Scientist: What is the target?

Colleague: A sensor histidine kinase from Burkholderiaceae, possibly just one domain of it. The site is an exposed β-strand edge, flanked by a helix and loops.

Scientist: The target sequence is: MDDLGLEAALEWMTQGFQHRYGVPARCEISGEKLRLNDLAAISLYRVVQEALTNVARHAQANEVFVSLSTNHRYCYLRISDDGVGFPYESTSRPDAFGLVGMRERILQLGGVLSVESSPGNGVTVSAQVPLASIASEV

The starting minibinder, 90 residues long, is: SGYEFILEIDDDGNIELDIYDPNGYLVMLLAVAASQIIVDGDVHFIPAEPISHVHDRLRERYPDRIANAPDGKIYRMRVTDEGLILTLIQ

Backbone model:
């Protein structure tokens, strides 16, 4: 799997999301060109997919932004919406919003996952993954 | 003050910090792979550049808090320029 596969897949997925749900969606790809191994590419794709599903089901958002950027040490992924925030109301935490799956995928890549929310200010999902663990050699 | 800080360290050494507001809504989840953790008597981690705004927000809002683990352990959580420092106190 080459790196153009993930970038194209994310652009295609965000365009399809906009067409299907009528929510404006933008995808920004920037930074150094990446060659990802298959596990990393699939894992990052699934994180975006789950975050967009949450937007479609819960956010009532006017827009969503997806960004993928890289420098020489890390790959950064962000999914942000301007919706109603995270609708999770329980201190007992069965994972109805895919947070466990997203966490497990990012932790498996040796990374950091952050999810921020506040009522009326949308949700931001951020991930940082070290390139040493996800880059294809040469 | 009504905010709840739940901390879990799993069998692989990964850390998850969940913060709930007084109404019980999740306002932050932070999960850190063991490979991003520096231990020097306490548990430290260093957030990277795009997540640094999360670290800055933690430092501004919650610089020194008590966090509870599901297994009954209690941590002092301090957020400094160098990272999140977790000290087991119970």
């Amino acid at each position: 799997m080459d790196d153009l596969g993930l970038e194209a897949a994310l652009e295609w997925m965000t365009q399809g999301f906009q067409h299907r749900y009528g929510v404006p969606a933008r995808c920004e790809i920037s930074g150094e060109k990446l060659r990802l191994n298959d596990l990393a590419a699939i894992s990052l794709y699934r994180v975006v997919q789950e975050a967009l599903t949450n937007v479609a089901r819960h956010a009532q958002a006017n827009e969503v932004f997806v960004s993928l950027s890289t420098n020489h040490r890390y790959c950064y992924l962000r999914i942000s919406d301007d919706g109603v925030g995270f609708p999770y109301e329980s201190t007992s935490r069965p994972d109805a919003f895919g947070l466990v799956g997203m966490r497990e995928r990012i932790l498996q890549l040796g990374g950091v996952l952050s999810v921020e929310s506040s009522p009326g200010n949308g949700v931001t999902v951020s991930a940082q993954v070290p390139l040493a663990s996800i880059a294809s050699e040469v | 003050s009504g905010y709840e800080f739940i901390l879990e360290i799993d069998d692989d050494g990964n850390i998850e910090l969940d913060i709930y507001d007084p109404n019980g809504y999740l306002v932050m989840l932070l999960a850190v792979a063991a490979s991003q953790i520096i231990v020097d008597g306490d548990v430290h981690f260093i957030p990277a550049e795009p997540i640094s705004h999360v670290h800055d927000r933690l430092r501004e809002r919650y610089p020194d808090r008590i966090a509870n683990a599901p297994d009954g352990k209690i941590y002092r959580m301090r957020v400094t320029d160098e990272g999140l420092i977790l000290t087991l106190i119970q």

How do they meet?

Colleague: The binder's third strand and the following loop pair with the target backbone from Gly111 to Ser117. Binder Glu16, Asp18 and Arg57 form salt bridges with target Arg103, Arg93 and Glu116, respectively. All structures and outcomes here are computed, not measured, with each edit's effect inferred from a predicted complex. Every round is compared with the parent sequence, the best design so far.

Scientist: What does p.Gln36Gly do to the binder?

Colleague: Loop residue Gln36 hydrogen-bonds to the backbone of target Gly110 and rests against Val112. Predicted binding is greatly reduced, so the edit is dropped. The variant has no reliable pose. Glycine probably removes an anchor and loosens the loop.

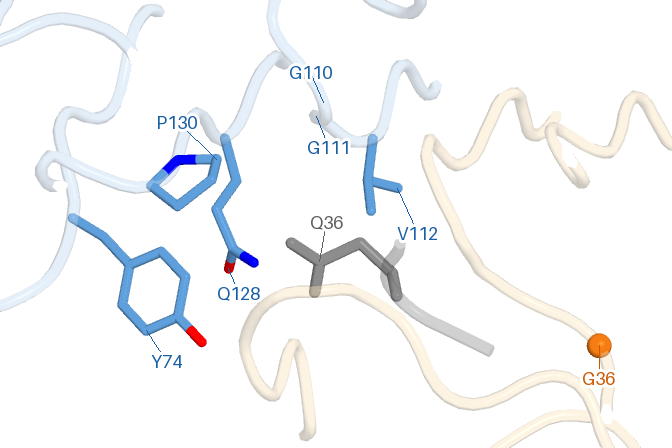
Here p.Gln36Gly is overlaid on the parent pose near target Gly110 and Val112, with the old side chain gray, the new orange and target residues blue. Each close-up shows one of several predicted models, with close polar atoms joined by dashes; the discussion ignores those that don't recur across predictions.

Scientist: And p.His53Phe + p.Leu86Phe?

Colleague: Binder His53, in a loop, grazes target Arg78 and Glu116, while binder Leu86, in the eighth strand, has no stable target contact. The pair is predicted to improve binding and becomes the parent sequence. Phe53 only brushes Arg78, and the binder's Phe86 still makes no lasting contact, though binder Tyr25 now meets target Tyr88. These contacts hardly explain the gain, and neither edit can be credited alone.

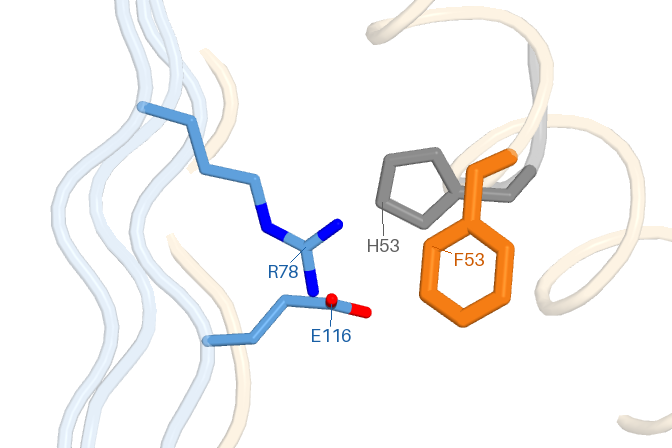
The edit p.His53Phe is shown with target Arg78 and Glu116.

Scientist: What about p.Ala33Met + p.Val54Tyr?

Colleague: Binder Ala33 sits against target Leu107, Gly110 and Gly111, with a backbone hydrogen bond to Gly111. Binder Val54 lightly touches Ser114 and Glu116. This variant ranks far worse and is discarded. Tyr54 packs against target Val112 and Ser114, and binder Glu49 reaches Pro130, but Met33 loses the backbone bond and scarcely meets Leu107. Crowding at position 33 is plausible, though either edit could be responsible.

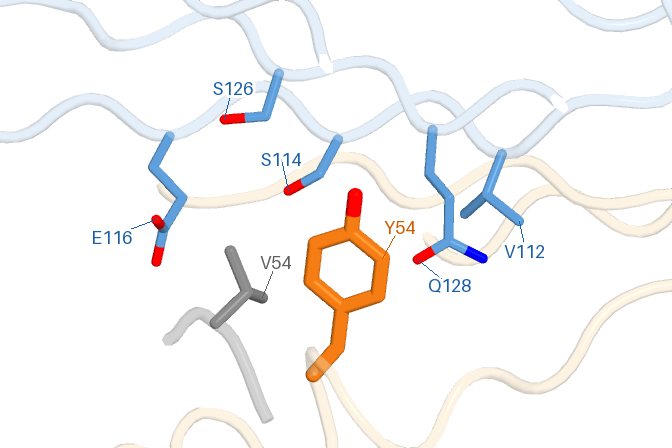
The edit p.Val54Tyr appears beside target Val112, Ser114 and Glu116.

Scientist: How does p.Pro50Asn fare?

Colleague: Binder Pro50 lies in a loop without any persistent target contact. The edit is predicted to be beneficial and joins the parent sequence. Asn50 hydrogen-bonds to target Tyr74, and binder Glu49 and Ser52 gain hydrogen bonds to Gln128. Removing proline's rigid ring may let the loop settle onto the target's sheet, where Phe53 now packs extensively.

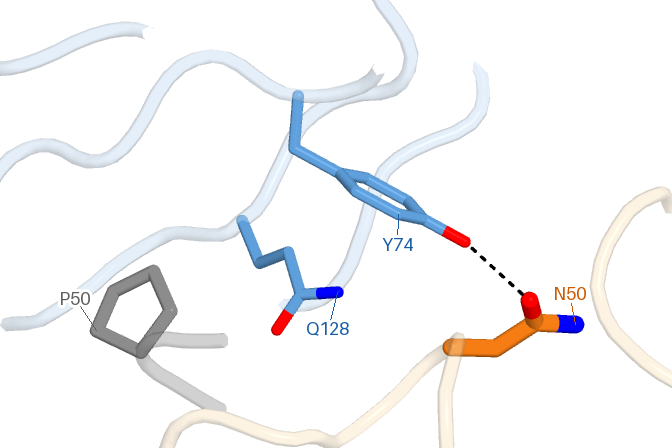
For p.Pro50Asn, the old binder is overlaid on the new pose by target Tyr74 and Gln128.

Scientist: In that same loop, what does p.Ser52His do?

Colleague: Binder Ser52 hydrogen-bonds to target Tyr76 and Gln128, and also has a backbone bond to Gln128. Predicted binding is essentially unchanged, and the parent sequence stays. His52 keeps only the backbone bond, suggesting the serine hydroxyl is dispensable.

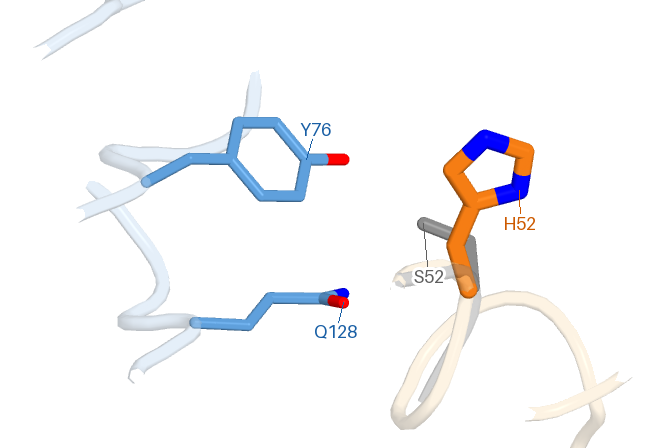
The edit p.Ser52His is drawn with target Tyr76 and Gln128.

Scientist: And p.Ala33Trp?

Colleague: Binder Ala33 lies against target Leu107 and Gly110, its backbone bonded to Gly111. Tryptophan is predicted to impair binding and is not kept. Those contacts all survive, and binder Ala31 adds one with Leu107, so they don't explain the decline. A large ring may strain the close approach to the glycine turn.

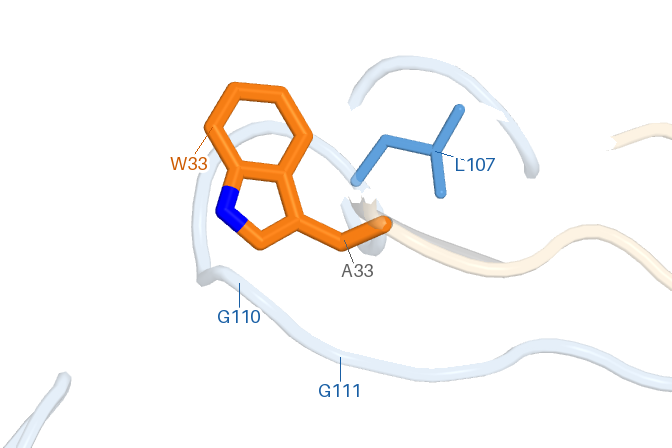
The edit p.Ala33Trp sits by target Leu107, Gly110 and Gly111.

Scientist: What happens with p.Tyr25Asn + p.Ala33Pro?

Colleague: Binder Tyr25, in a loop, packs among target Phe86, Tyr88, Thr91 and residues 117 to 119, hydrogen-bonding to Ser117 and the Phe86 backbone. Ala33 holds its place at the glycine turn. The pair is predicted to be neutral and is left out. Asn25 touches only Tyr88. Pro33, lacking a backbone NH, loses the Gly111 bond but packs against Leu107 and residues 110 to 112. Its compact ring may compensate, and Tyr25 seems less essential than it looks.

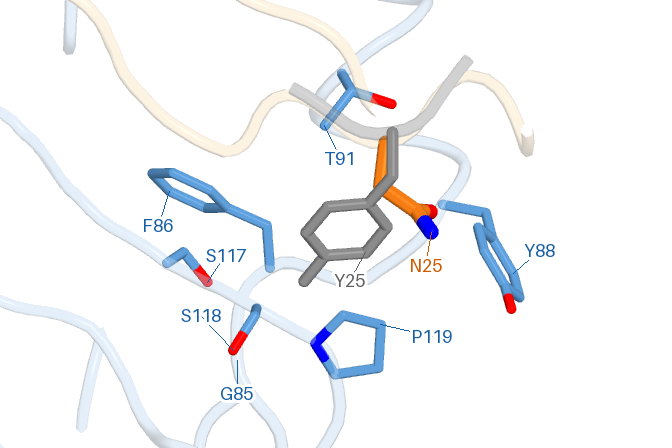
The edit p.Tyr25Asn is shown near target Phe86, Tyr88 and Ser117.

Scientist: And p.Ala33Tyr + p.Ile51Ser?

Colleague: Binder Ala33 again starts against target Leu107 and the glycine turn, while loop residue Ile51 touches target Val112. The variant is predicted to bind far worse and is rejected. No dependable pose emerges. Bulk at position 33 would fit the tryptophan result, but losing a hydrophobic side chain at 51 could also matter.

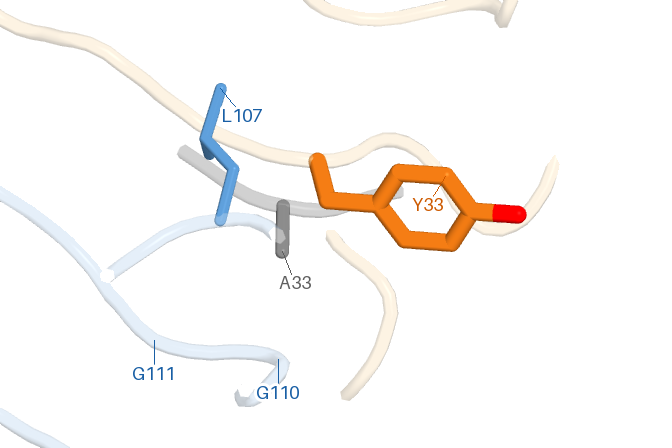
The edit p.Ala33Tyr is drawn with target Leu107, Gly110 and Gly111.

Scientist: What about p.Glu16Gln + p.Leu30Phe?

Colleague: Glu16, in the binder's second strand, forms salt bridges with target Arg93 and Arg103. Leu30, in the pairing strand, touches target Ser114. The variant ranks about level, so the parent sequence stands. Gln16 hydrogen-bonds to Arg103, and Phe30 shifts to Val112. A neutral amide may suffice, unless the edits offset each other.

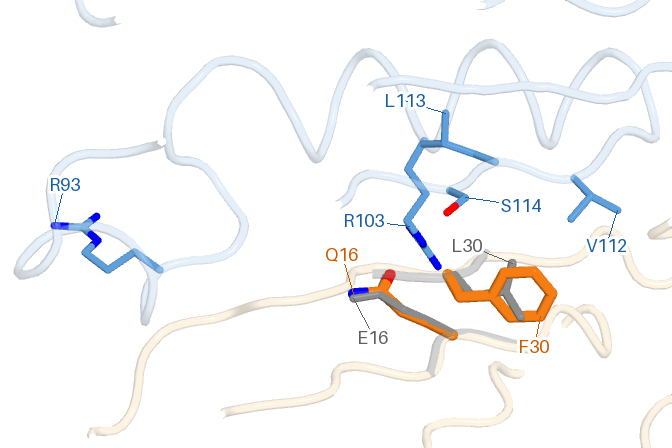
The edits p.Glu16Gln + p.Leu30Phe appear with target Arg93, Arg103, Val112 and Ser114.

Scientist: And p.Glu16Tyr alone?

Colleague: It replaces the same binder glutamate bridging target Arg93 and Arg103. Predicted binding holds steady, and the edit is not adopted. Tyr16 lies against Arg103 and Leu107, while binder Leu29 and Ala31 gain packing nearby. Aromatic rings can sit well against arginine, so packing may substitute for charge.

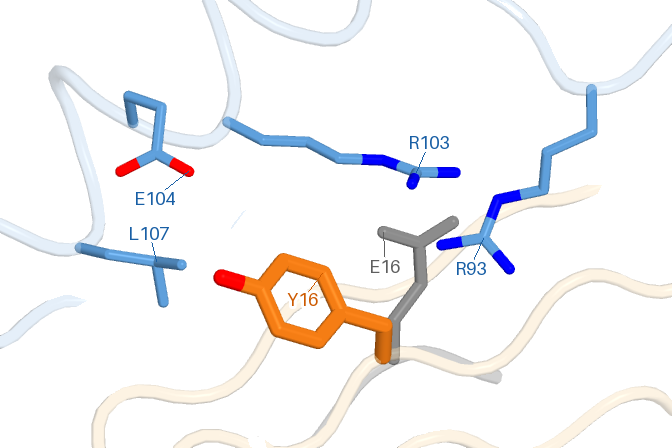
The edit p.Glu16Tyr is shown among target Arg93, Arg103 and Leu107.

Scientist: How about p.Tyr25Asn + p.Phe53Pro?

Colleague: Binder Tyr25 nestles between the target loops around Tyr88 and Pro119. Binder Phe53 covers target Tyr76, Val112, Ser114 and residues 126 to 128, with a backbone bond to Gln128. Together they are predicted to be neutral, leaving the parent sequence in place. Asn25 touches only Pro87, and Pro53 only Ser126 and Gln128. Binder Ile51 leaves Val112 and Arg61 loses its Glu116 salt bridge, while Val54 and Arg57 pack against Glu116. The contacts don't explain why so much loss is tolerated.

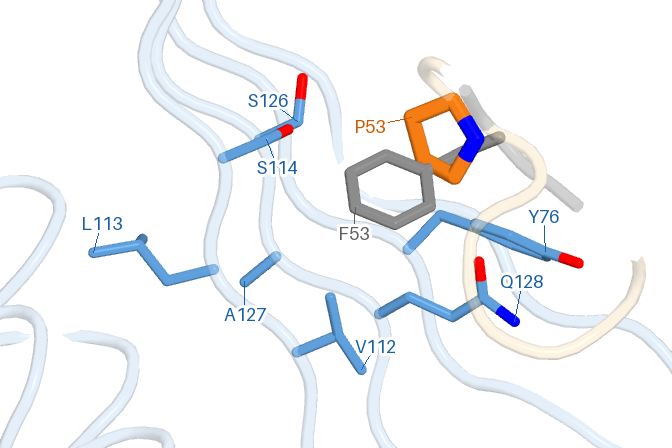
The edit p.Phe53Pro is drawn by target Tyr76, Ser126 and Gln128.

Scientist: And p.Tyr25Phe + p.Ile51Thr?

Colleague: Binder Tyr25 has its hydrogen bonds to target Phe86 and Ser117, and Ile51 rests on Val112. Predicted binding is sharply reduced, and both edits are dropped. Phe25 packs on Tyr88, Glu89 and Pro119 without those bonds. Thr51 still touches Val112 and binder Ala31 gains Leu107, but Ala33 loses its hold on the target. Since variants with Asn25 fare better, I suspect the polar residue at 51, though it isn't isolated.

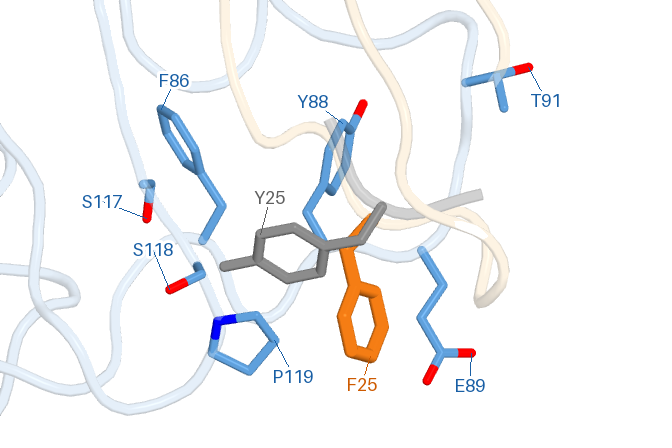
The edit p.Tyr25Phe appears near target Phe86, Tyr88, Glu89 and Pro119.

Scientist: What does p.Leu29Tyr do?

Colleague: Binder Leu29, in the pairing strand, bonds backbone to backbone with target Val115. The variant is predicted to bind about as well and is not carried forward. Tyr29 keeps that bond and adds packing on Arg93, Leu99, Leu113 and Val115, while binder Leu30 reaches Val112. There seems to be room for a ring, but little reward.

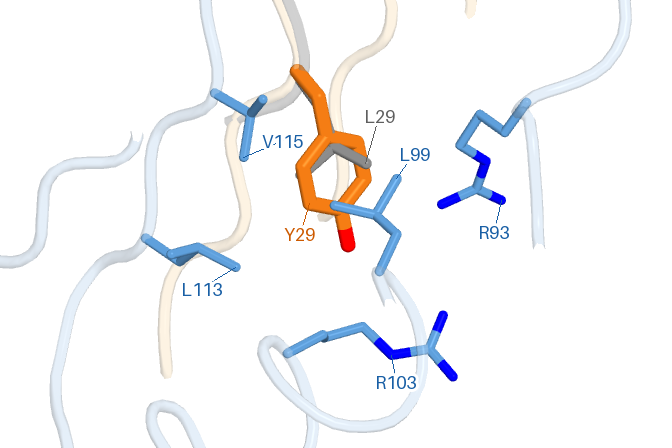
The edit p.Leu29Tyr is shown with target Arg93, Leu99, Leu113 and Val115.

Scientist: And p.Val32Phe + p.Ile51Tyr?

Colleague: Binder Val32, ending the pairing strand, and Ile51 both touch target Val112. The pair ranks about the same, so the parent sequence remains. Both rings still meet Val112. Given the serine and threonine variants, position 51 may need a sizeable nonpolar surface more than a particular shape.

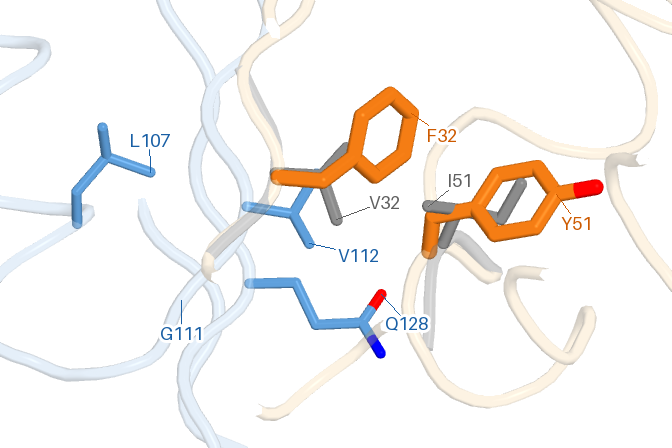
The edits p.Val32Phe + p.Ile51Tyr are drawn around target Val112.

Scientist: What about p.Phe53Ile?

Colleague: Binder Phe53 spreads across the target sheet from Tyr76 to Val112 and Ser114. Predicted binding is about unchanged, and phenylalanine stays. Ile53 gives up Val112 and Ser114 but retains Tyr76, residues 126 to 128 and the Gln128 backbone bond. Aromaticity appears unnecessary.

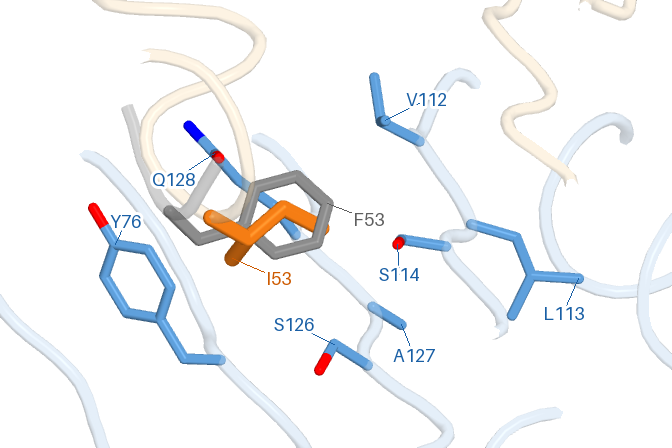
The edit p.Phe53Ile sits by target Tyr76, Ser126, Ala127 and Gln128.

Scientist: And p.Leu29Ile?

Colleague: Binder Leu29 contributes its backbone pairing with target Val115. This edit is predicted to be neutral and is set aside. Ile29 preserves the pairing, as tyrosine does, so the backbone probably matters most here.

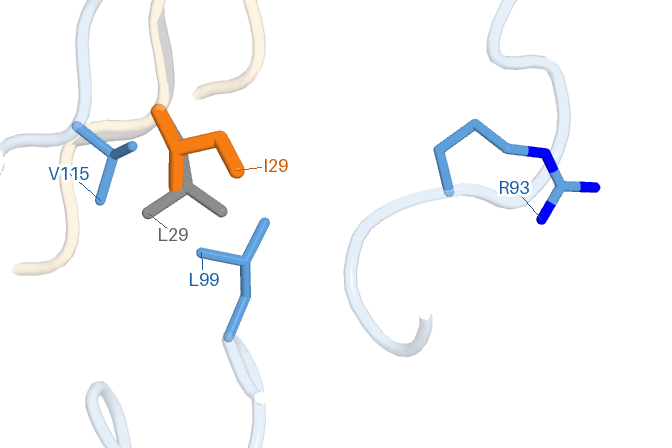
The edit p.Leu29Ile is shown with target Arg93, Leu99 and Val115.

Scientist: How does p.Phe5Leu fare?

Colleague: Phe5, in the binder's first strand, has no regular contact with the target. The variant ranks alongside the parent sequence without replacing it. Leu5 makes no such contact either, and presumably supports the fold similarly.

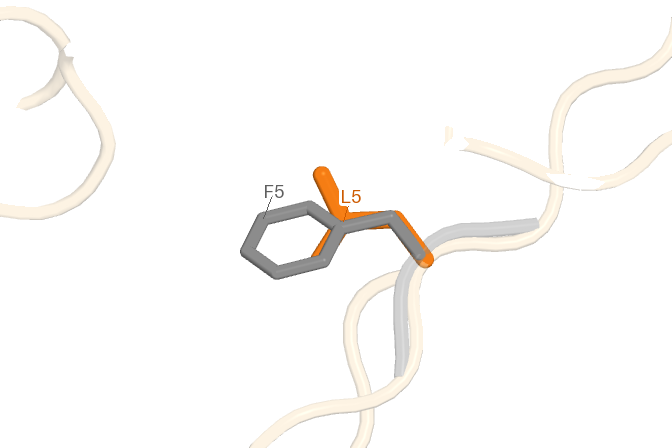
The edit p.Phe5Leu is shown with no target residue close enough to draw.

Scientist: And p.Tyr25Asn + p.Ser52Glu?

Colleague: Binder Tyr25 packs between the target loops, and Ser52 hydrogen-bonds to target Tyr76 and Gln128. Predicted binding barely moves, and neither edit is kept. Asn25 touches just Tyr88. Glu52 retains a hydrogen bond to Tyr76 and the backbone bond to Gln128. That backbone bond, shared by serine, histidine and glutamate, may be what counts.

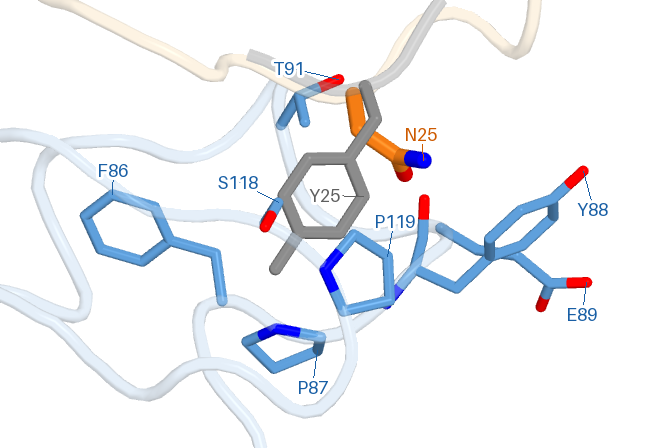
The edit p.Tyr25Asn appears beside target Phe86, Tyr88 and Pro119.

Scientist: What about p.Gln36Asn + p.Phe53Pro?

Colleague: Binder Gln36 contacts target Gly110 and Val112, and Phe53 covers the sheet around Gln128. The variant is predicted to bind comparably, and the parent sequence is retained. Pro53 again touches only Ser126 and Gln128, with the binder's Ile51 and Arg61 contacts lost. Asn36 preserves the Gly110 hydrogen bond and Val112 packing, so a shorter amide seems to supply what glycine cannot.

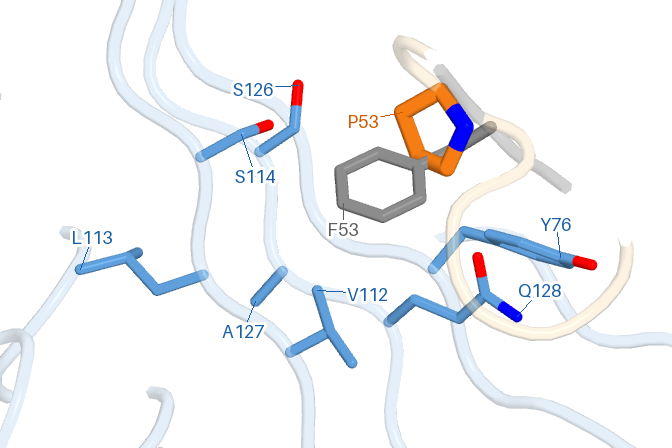
The edit p.Phe53Pro is shown near target Val112, Ser126 and Gln128.

Scientist: Which design comes out best overall?

Colleague: The one carrying p.Pro50Asn + p.His53Phe + p.Leu86Phe. It ranks far better than the start, with a confidently predicted interface. Its sequence is: SGYEFILEIDDDGNIELDIYDPNGYLVMLLAVAASQIIVDGDVHFIPAENISFVHDRLRERYPDRIANAPDGKIYRMRVTDEGLIFTLIQ

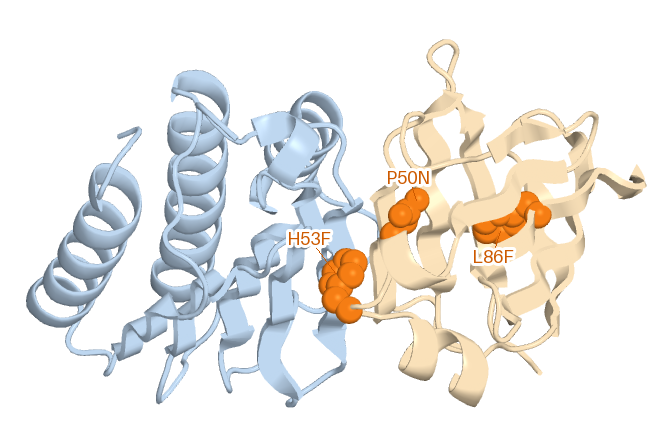
The final complex has the target in pale blue, the binder in pale orange and the side chains changed from the start as orange spheres.

Scientist: So what does this target want from a binder?

Colleague: The predictions favor a strand whose backbone, at binder positions 27, 29 and 31, pairs with target Ser117, Val115 and Leu113. At the glycine turn, they favor a compact residue at binder 33, alanine or perhaps proline, and an amide at 36 reaching target Gly110. They also favor binder loop 49 to 53 lying against target Tyr74, Tyr76 and Gln128, with asparagine rather than proline at 50 and probably a sizeable hydrophobic residue at 51.

Binder positions 16, 25, 29, 52 and 53 accept varied side chains, and extra contacts alone bring no assured gain. The predictions argue against glycine at 36 and bulk at 33. Small polar residues at 51 look risky too, though that evidence comes only from paired edits.